The starting design is a 124-residue nanobody (VHH) directed at a NIPSNAP domain-containing protein from Flavobacteriaceae. Its CDR3 lies across target strands and a neighbouring helix, while CDR1, CDR2 and part of the framework meet adjacent loops and a second helix. All structures and binding effects described here are computed, and none has been measured.

Target sequence: MKKYFLLLVLLAAFTVKAQKTRTSPIYQLRIYEIFESNKKEFHERFRDHAMRIMKKYNFKIISIYESKSDKKTEFVYFLEWPNEVTMKKAWEDFRKDQEWIDIKKLYTEKYGDVLGNIEDRVLTKLDYSPN

Starting nanobody: QVQLQESGGGLVQTGGSLRLSCKASGRTSSIYKMAWSRQAPGKQREFVASIRLKGNKTYYSGSVKGRFTVSRDNAKETVYLQMNDLKPEDSAVYYCAAKVKYENDYSGVNNTYWGRGTQVTVSS

Predicted structure:
């Protein structure tokens, strides 16, 4: 009797400790090279179509920016995700969305390529971040 | 792992023609699109033309449509840009790009490889 009670208490302690390993949200930085010659059409496609379809797959867009330098213009946005597995699945489902595939094709046919190079970084928020 | 080599640039008079070539080597089986972009001094890089390899669909910027033609040869490793009715504003370094899709690209990022560029100069 005492032997099995001590073993059960030890097992309960291990399970409590294991439950405390859940991670904080992760963030994703996206940087797209866009072209001044057709950036209006890129913005239209993102604002009016991509964001709506992304919402269908639970994308959480935090903020959206444009950065312009002498060398290039960039479209920059941040996403928040509960974890990397959820992020990967959402992107896979978004890429396979038939409406999104058709819209990308339509815009390329009418306006040419609306973006160039793409950069992507997965981020962990630091504990001293003000927000 | 894709290398791109542009050729065929040079000096040409207004109204003239040039044909650029871009040869791809390395892991070319992952390429789904080839594109031409250009950058003039003091300007940002801009889209010129592209070809999607499946079906050979072509796309053009408004500034070159009707004057430029992108094409691919039978070997599928070389893309051309035929530039007709050239104007001084077409003067730029022309870059070839290859867009590839990797199996583990979960984020929808299409990796782009760039060539070193070839200079086109259109004189008055």
């Amino acid at each position: 009797m005492k032997k099995y009670f001590l073993l059960l208490v030890l097992l309960a302690a291990f399970t409590v400790k294991a439950q405390k390993t859940r991670t904080s949200p992760i963030y994703q930085l996206r940087i797209y090279e866009i072209f001044e010659s057709n950036k209006k059409e890129f913005h239209e496609r993102f604002r009016d179509h991509a964001m709506r379809i992304m919402k269908k797959y639970n994308f959480k867009i935090i903020s959206i920016y444009e950065s312009k330098s002498d060398k290039k213009t960039e479209f920059v946005y941040f996403l928040e995700w509960p974890n990397e597995v959820t992020m990967k699945k959402a992107w896979e489902d978004f890429r396979k969305d038939q409406e999104w595939i058709d819209i990308k094709k339509l815009y390329t046919e009418k306006y040419g390529d609306v973006l160039g190079n793409i950069e992507d970084r997965v981020l962990t928020k630091l504990d001293y971040s003000p927000n | 792992q894709v290398q791109l080599q542009e050729s065929g640039g040079g000096l040409v008079q207004t109204g003239g023609s040039l044909r650029l070539s871009c040869k791809a080597s390395g892991r070319t089986s992952s390429i789904y699109k080839m594109a031409w972009s250009r950058q003039a001094p003091g300007k940002q890089r801009e889209f010129v033309a592209s070809i999607r390899l499946k079906g050979n669909k072509t796309y053009y910027s408004g500034s070159v449509k009707g004057r430029f033609t992108v094409s691919r040869d039978n070997a599928k490793e070389t893309v051309y840009l035929q530039m007709n009715d050239l104007k001084p504003e077409d003067s730029a370094v022309y870059y070839c790009a290859a867009k590839v899709k990797y199996e583990n690209d979960y984020s929808g990022v299409n990796n782009t490889y760039w060539g070193r560029g070839t200079q086109v100069t259109v004189s008055s």

Numbering is sequential along each chain and follows no antibody scheme. Binder K33 and S50 converge on target D113, binder K57 and Y59 meet target E109, and binder Y106 and S107 reach target M87, K88, W91 and R30. Each mutant is made from, and compared with, the best design so far, called the baseline.

In the CDR3 mutant V109->A, N110->Q, T112->V, the predicted interaction with the target is greatly strengthened. Binder A109 gives up most of the valine's packing on target I118 and D120. Binder Q110, where asparagine only grazed I118, packs on it and hydrogen-bonds to the target backbone at G116 and I118. Binder V112 packs on target G116 and makes a backbone hydrogen bond to N117, and binder K99 gains a salt bridge to target D113. Closer pairing with the target strand plausibly outweighs the contacts lost, though no single change can be credited. This mutant becomes the baseline.

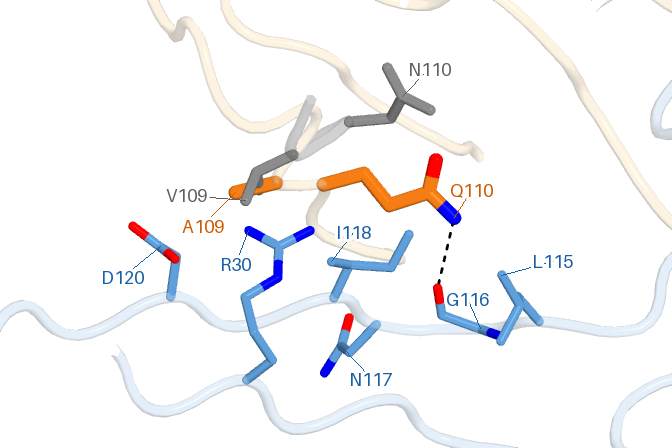
N110->Q and V109->A beside target G116, N117, I118 and D120, with old side chains in gray, new ones in orange and target residues in blue. The close-ups each come from a single predicted structure, whose polar contacts are dashed; only those that persist from model to model count as bonds in the text.

The modelled interaction made by the K33->Y, S50->L, G108->A mutant loses much strength against the baseline. No reliable binding pose emerges, so the new contacts are unknown. The changes in CDR1 and CDR2 remove a salt bridge and a hydrogen bond to target D113, but their effect cannot be separated from that of the CDR3 alanine. The baseline stays.

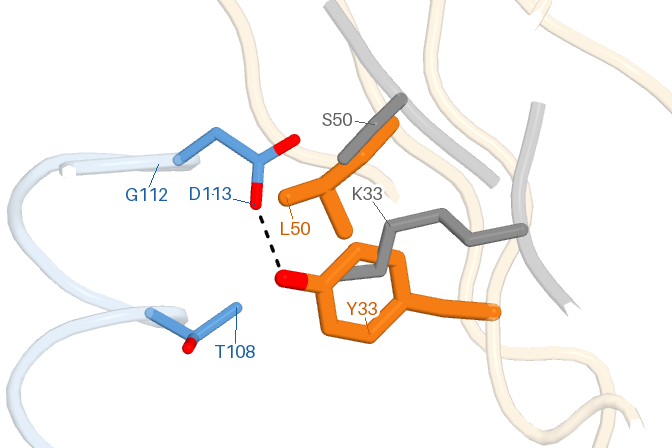
K33->Y and S50->L near target T108, G112 and D113.

Introduced alone, G108->N is a predicted setback for binding and is dropped. The CDR3 glycine lies lightly against target R95 and I118. Asparagine packs on R95, but binder Y106 loses its backbone hydrogen bond to that residue, suggesting that a side chain here disturbs the loop.

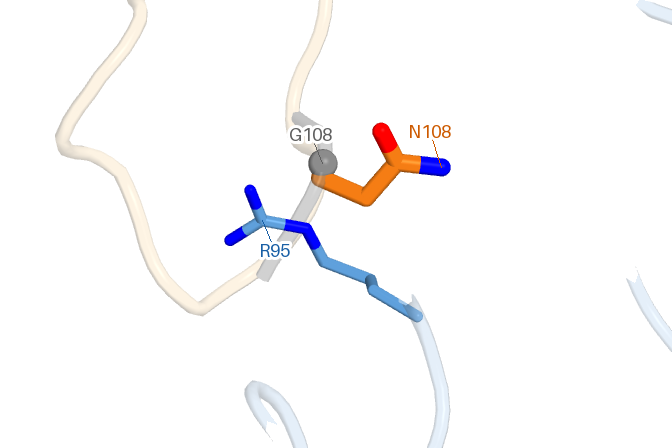
G108->N beside target R95.

The binder bearing D105->S is expected to stick to the target about as well as the baseline. Both residues hydrogen-bond to target R95 through the backbone, which may explain why the side chain matters little in this exchange. Aspartate is retained.

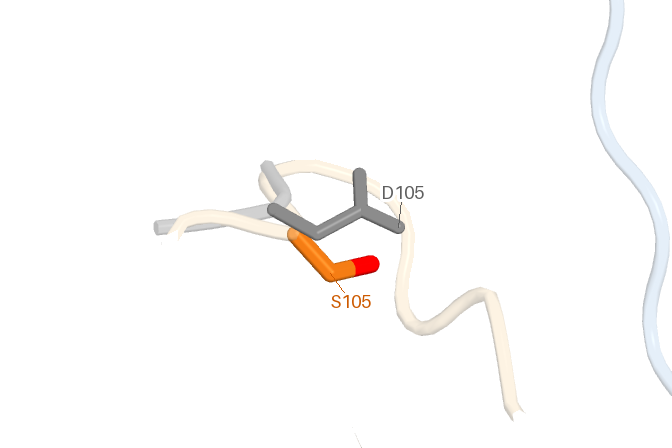
D105->S, with no target residue near enough to be drawn.

The binder with Y102->V is predicted to bind more avidly than the baseline. Neither residue at this CDR3 position holds a steady contact with the target, so the effect is probably indirect, through the shape of the loop. Binder D105 trades its backbone hydrogen bond to target R95 for a salt bridge, Y106 gains a hydrogen bond to target Q28, and S107 packs on target W91. The change is carried forward.

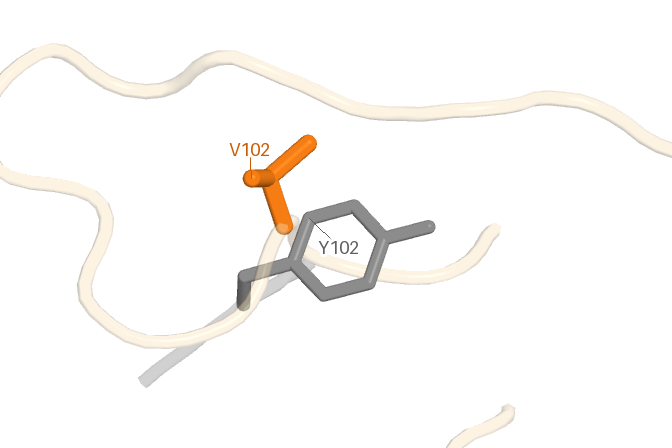
Y102->V, with no target residue in drawing range.

In the D105->W mutant, the computed interaction is weakened. Tryptophan packs on target R95 and makes a backbone hydrogen bond to it, but the salt bridge goes, as does the bond from binder Y106 to target Q28. Since serine was tolerated, bulk is a likelier cause than the missing charge. The baseline is unchanged.

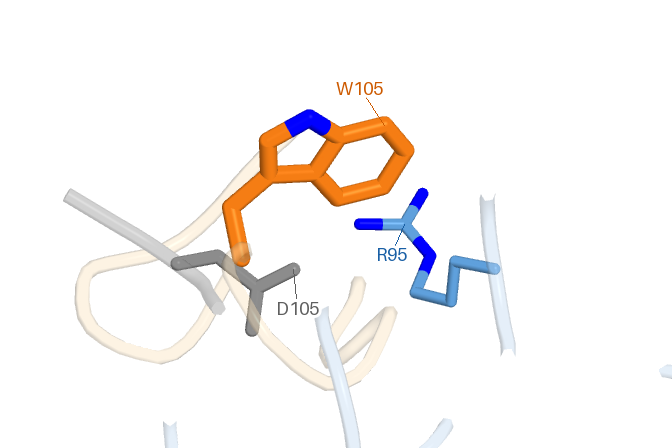
D105->W beside target R95.

The predicted interaction made by K57->N, Y106->A, N111->G falls far below that of the baseline. Binder Y106 had packed on target M87, K88 and W91 and hydrogen-bonded to Q28, D120 and R95, whereas alanine only skims that surface. Binder positions 57 and 111 lose their faint contacts with target E109 and N117, and the pose shifts. Removing the ring is the likeliest cause, although it is not isolated here. None of the changes is kept.

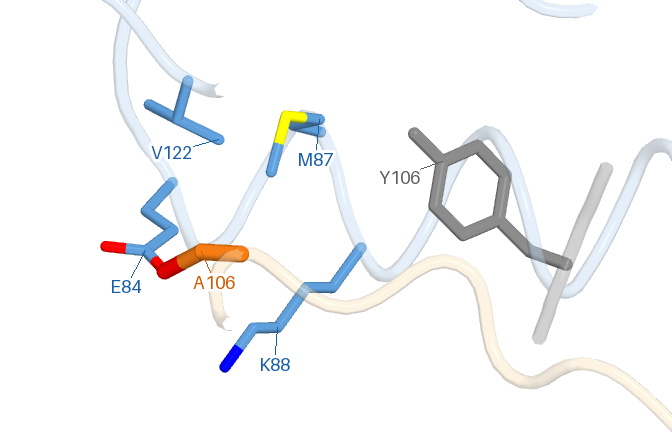
Y106->A near target E84, M87, K88 and V122, with the old binder overlaid on the new pose.

Introduced into CDR3, N111->T is a predicted improvement for binding. Threonine, like asparagine, only brushes target N117, while binder D105 loses its salt bridge to target R95 and sits near the like-charged D120. These contacts do not explain the gain. Threonine's preference for an extended backbone may help the segment lying along the target strand. This mutant is the new baseline.

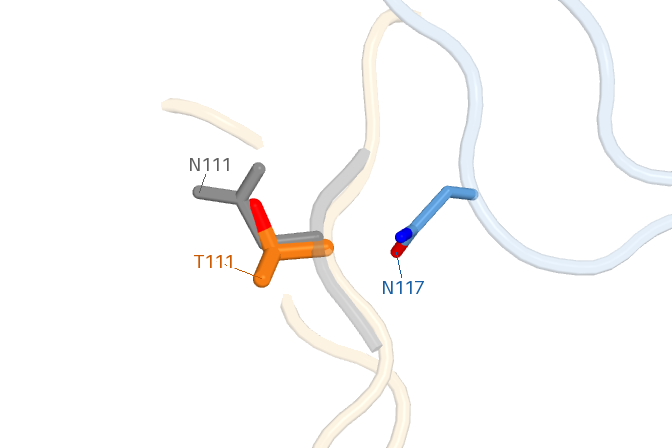
N111->T beside target N117.

The binder bearing G108->A is expected to stick far worse than the baseline. The added methyl group packs on target R95, and binder Y106 loses its hydrogen bond to target Q28. So large a cost for so small a group suggests that the loop relies on the backbone freedom of glycine, which is retained. This change may also have contributed to the loss of pose when combined with K33->Y and S50->L.

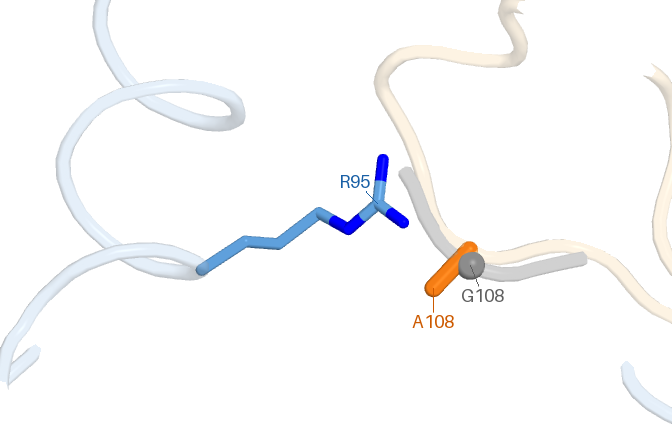
G108->A beside target R95.

The binder with S107->G should, by prediction, bind much less avidly than the baseline. The backbone hydrogen bond to target R30 survives, but the side-chain bond to R30 and the packing on W91 disappear. Binder Y106 also loses its bonds to target Q28 and D120, so the serine seems to help position its neighbour. Serine stays.

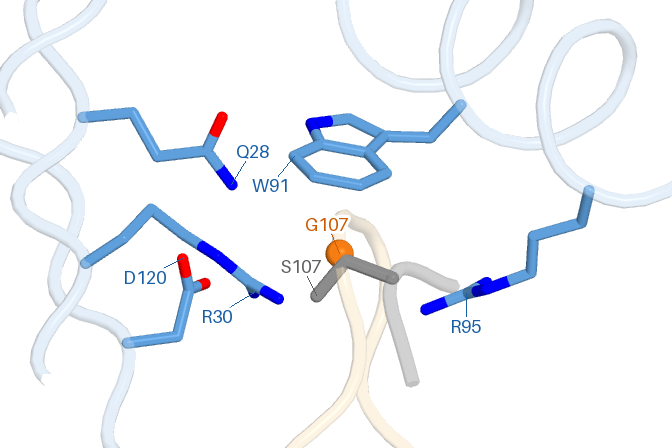
S107->G among target Q28, R30, W91, R95 and D120.

In the Y106->E mutant, the modelled interaction is weakened. Glutamate packs only on target K88, without a salt bridge, and reproduces neither the tyrosine's hydrogen bonds nor its packing on target M87 and W91. A flexible acid appears to be a poor match for this partly hydrophobic site, and the change is discarded.

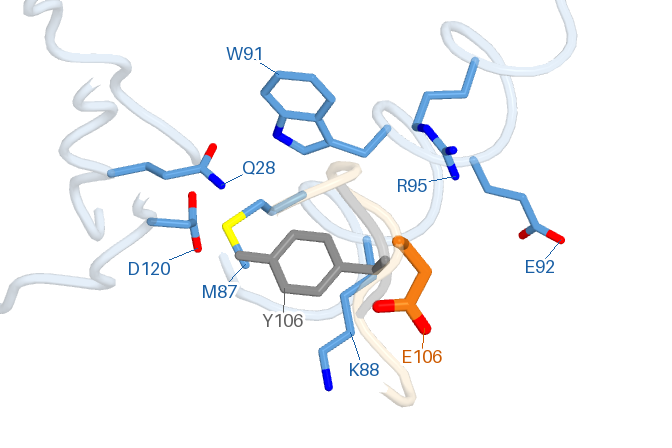
Y106->E among target Q28, M87, K88, W91 and D120.

The predicted interaction made by G108->N, now in the baseline carrying V102 and T111, loses strength. Asparagine again packs on target R95, and binder Y106 loses its bond to target Q28. The penalty is milder than for alanine, perhaps because asparagine more readily adopts glycine-like backbone angles. The baseline stands.

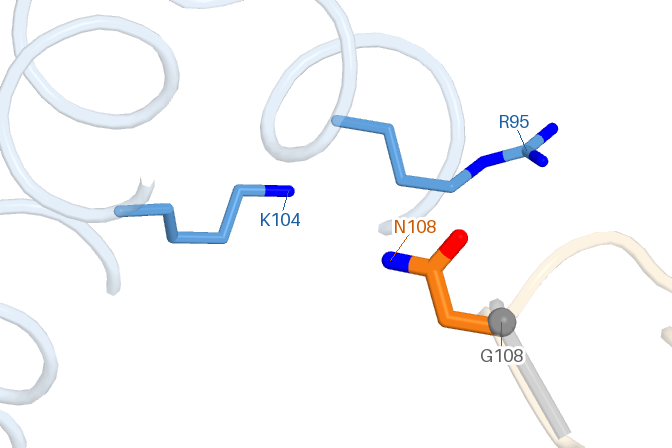
G108->N near target R95 and K104.

Introduced into CDR2, Y59->Q is a large predicted setback for binding. Tyrosine packs on both T108 and E109 of the target helix, whereas glutamine reaches only T108, and binder S50 loses its hydrogen bond to target D113. The broad ring probably both covers the helix and supports the polar contact next to it. Tyrosine is retained.

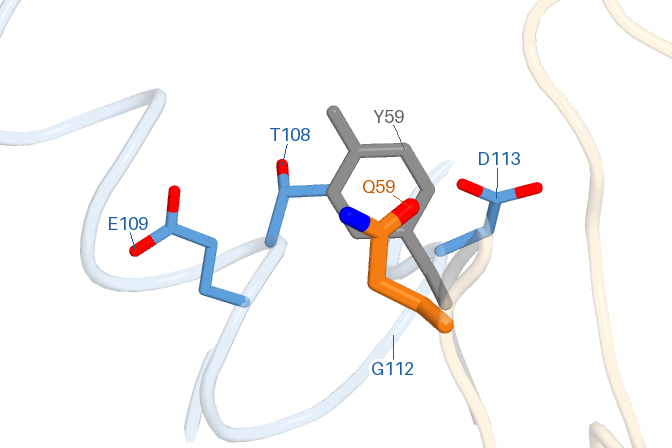
Y59->Q near target T108, E109, G112 and D113.

The binder bearing S107->Q is computed to stick much worse than the baseline. As with glycine, only the backbone bond to target R30 remains, and binder Y106 loses its bonds to target Q28 and D120. A longer polar side chain does not substitute, suggesting that the site needs a hydroxyl held close to the backbone. The change is dropped.

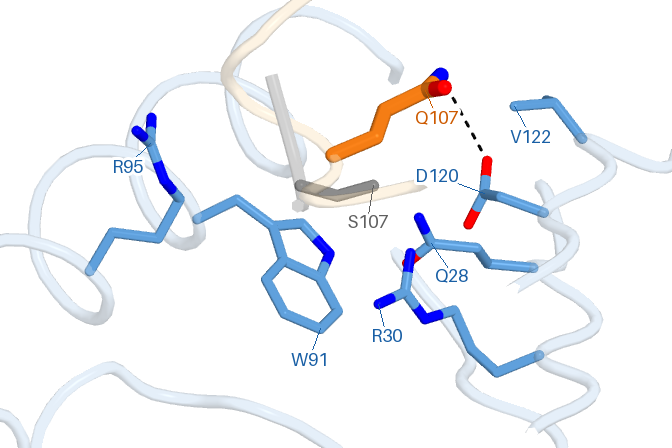
S107->Q among target Q28, R30, W91 and D120.

The binder with K57->R, Y106->K, T111->Q is predicted to bind far less avidly than the baseline. Binder R57 keeps the salt bridge to target E109 but approaches the like-charged target K105, and binder Q111 adds a hydrogen bond to target N117. Binder K106 packs only on target K88, much as glutamate did. Loss of the tyrosine probably accounts for part of the decline, and the baseline stays.

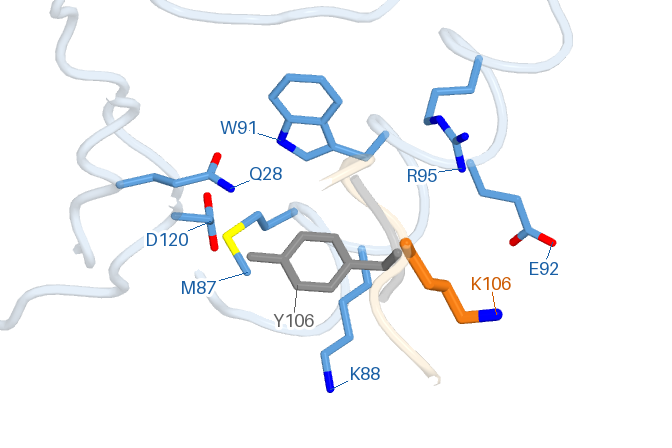
Y106->K among target Q28, M87, K88, W91 and D120.

In the Y106->W, Q110->I, V112->S mutant, the predicted interaction is greatly weakened. Binder W106 packs on target M87, K88, W91 and E92 but makes none of the tyrosine's hydrogen bonds. Binder I110 keeps the contacts with target I118 yet loses the bond to G116, on which S112 no longer packs. Binder S107 also loses its side-chain bond to target R30. The cost cannot be apportioned among the changes, and none is kept.

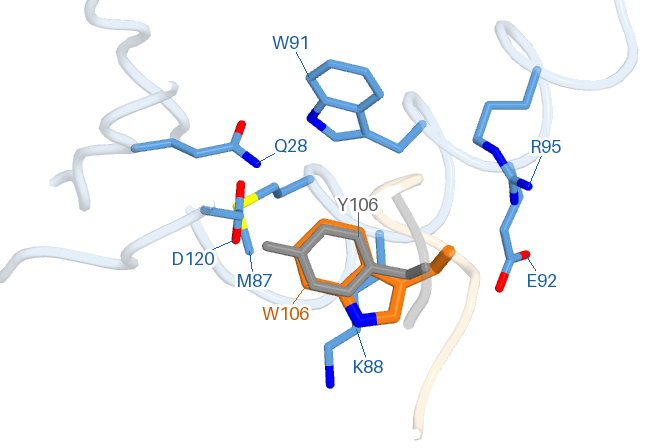
Y106->W among target Q28, M87, K88, W91, E92 and D120.

The modelled interaction made by S50->F loses much strength against the baseline. Phenylalanine packs on target T108, G112 and D113 but removes the serine's hydrogen bond to D113. Placing a nonpolar ring against a carboxylate probably costs more than the packing returns. Serine is retained.

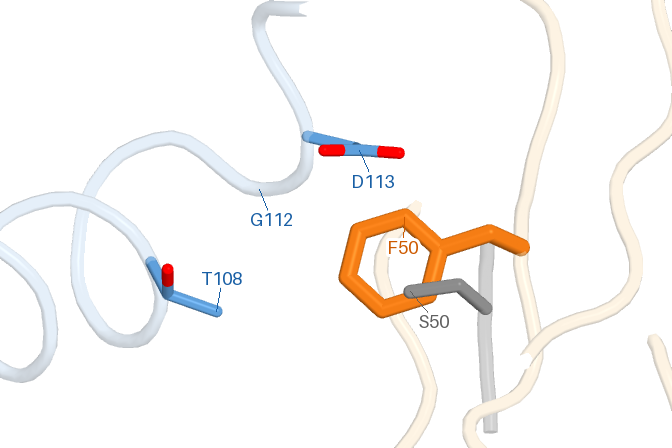
S50->F beside target T108, G112 and D113.

The best design overall carries Y102->V, V109->A, N110->Q, N111->T and T112->V, all in CDR3. It is predicted to bind far better than the starting design, with a confidently modelled interface.

Final nanobody: QVQLQESGGGLVQTGGSLRLSCKASGRTSSIYKMAWSRQAPGKQREFVASIRLKGNKTYYSGSVKGRFTVSRDNAKETVYLQMNDLKPEDSAVYYCAAKVKVENDYSGAQTVYWGRGTQVTVSS

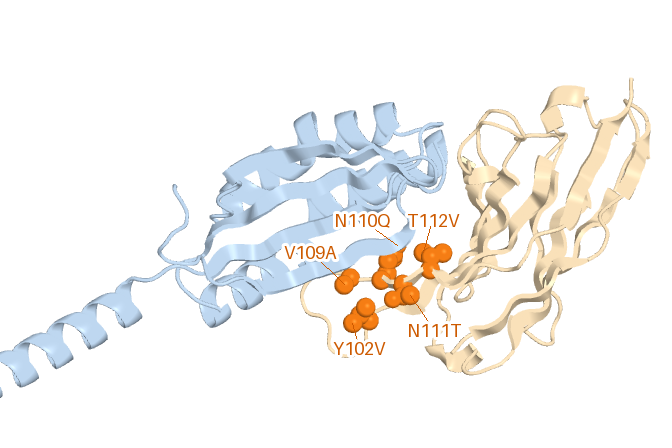
The final complex, with the target in pale blue, the binder in pale orange and side chains that differ from the start as orange spheres.

For this target, the predictions favor a binder Y106-S107-G108 motif. The tyrosine covers target M87, K88 and W91 while hydrogen-bonding to Q28 and D120, the serine bonds to target R30, and the glycine leaves the loop free beside target R95. They also favor pairing with the target strand at G116 to I118, made here by binder Q110 and V112, and the indirect support of the β-branched binder residues V102 and T111. Target D113 is best met by charged and small polar partners (binder K33, K99 and S50), and target T108 and E109 by the ring of binder Y59, with K57 supplying a salt bridge. The models disfavor a side chain at binder position 108, bulk at 50 or 105, and replacement of Y59, Y106 or S107. Extra packing is not expected to help when it displaces these hydrogen bonds.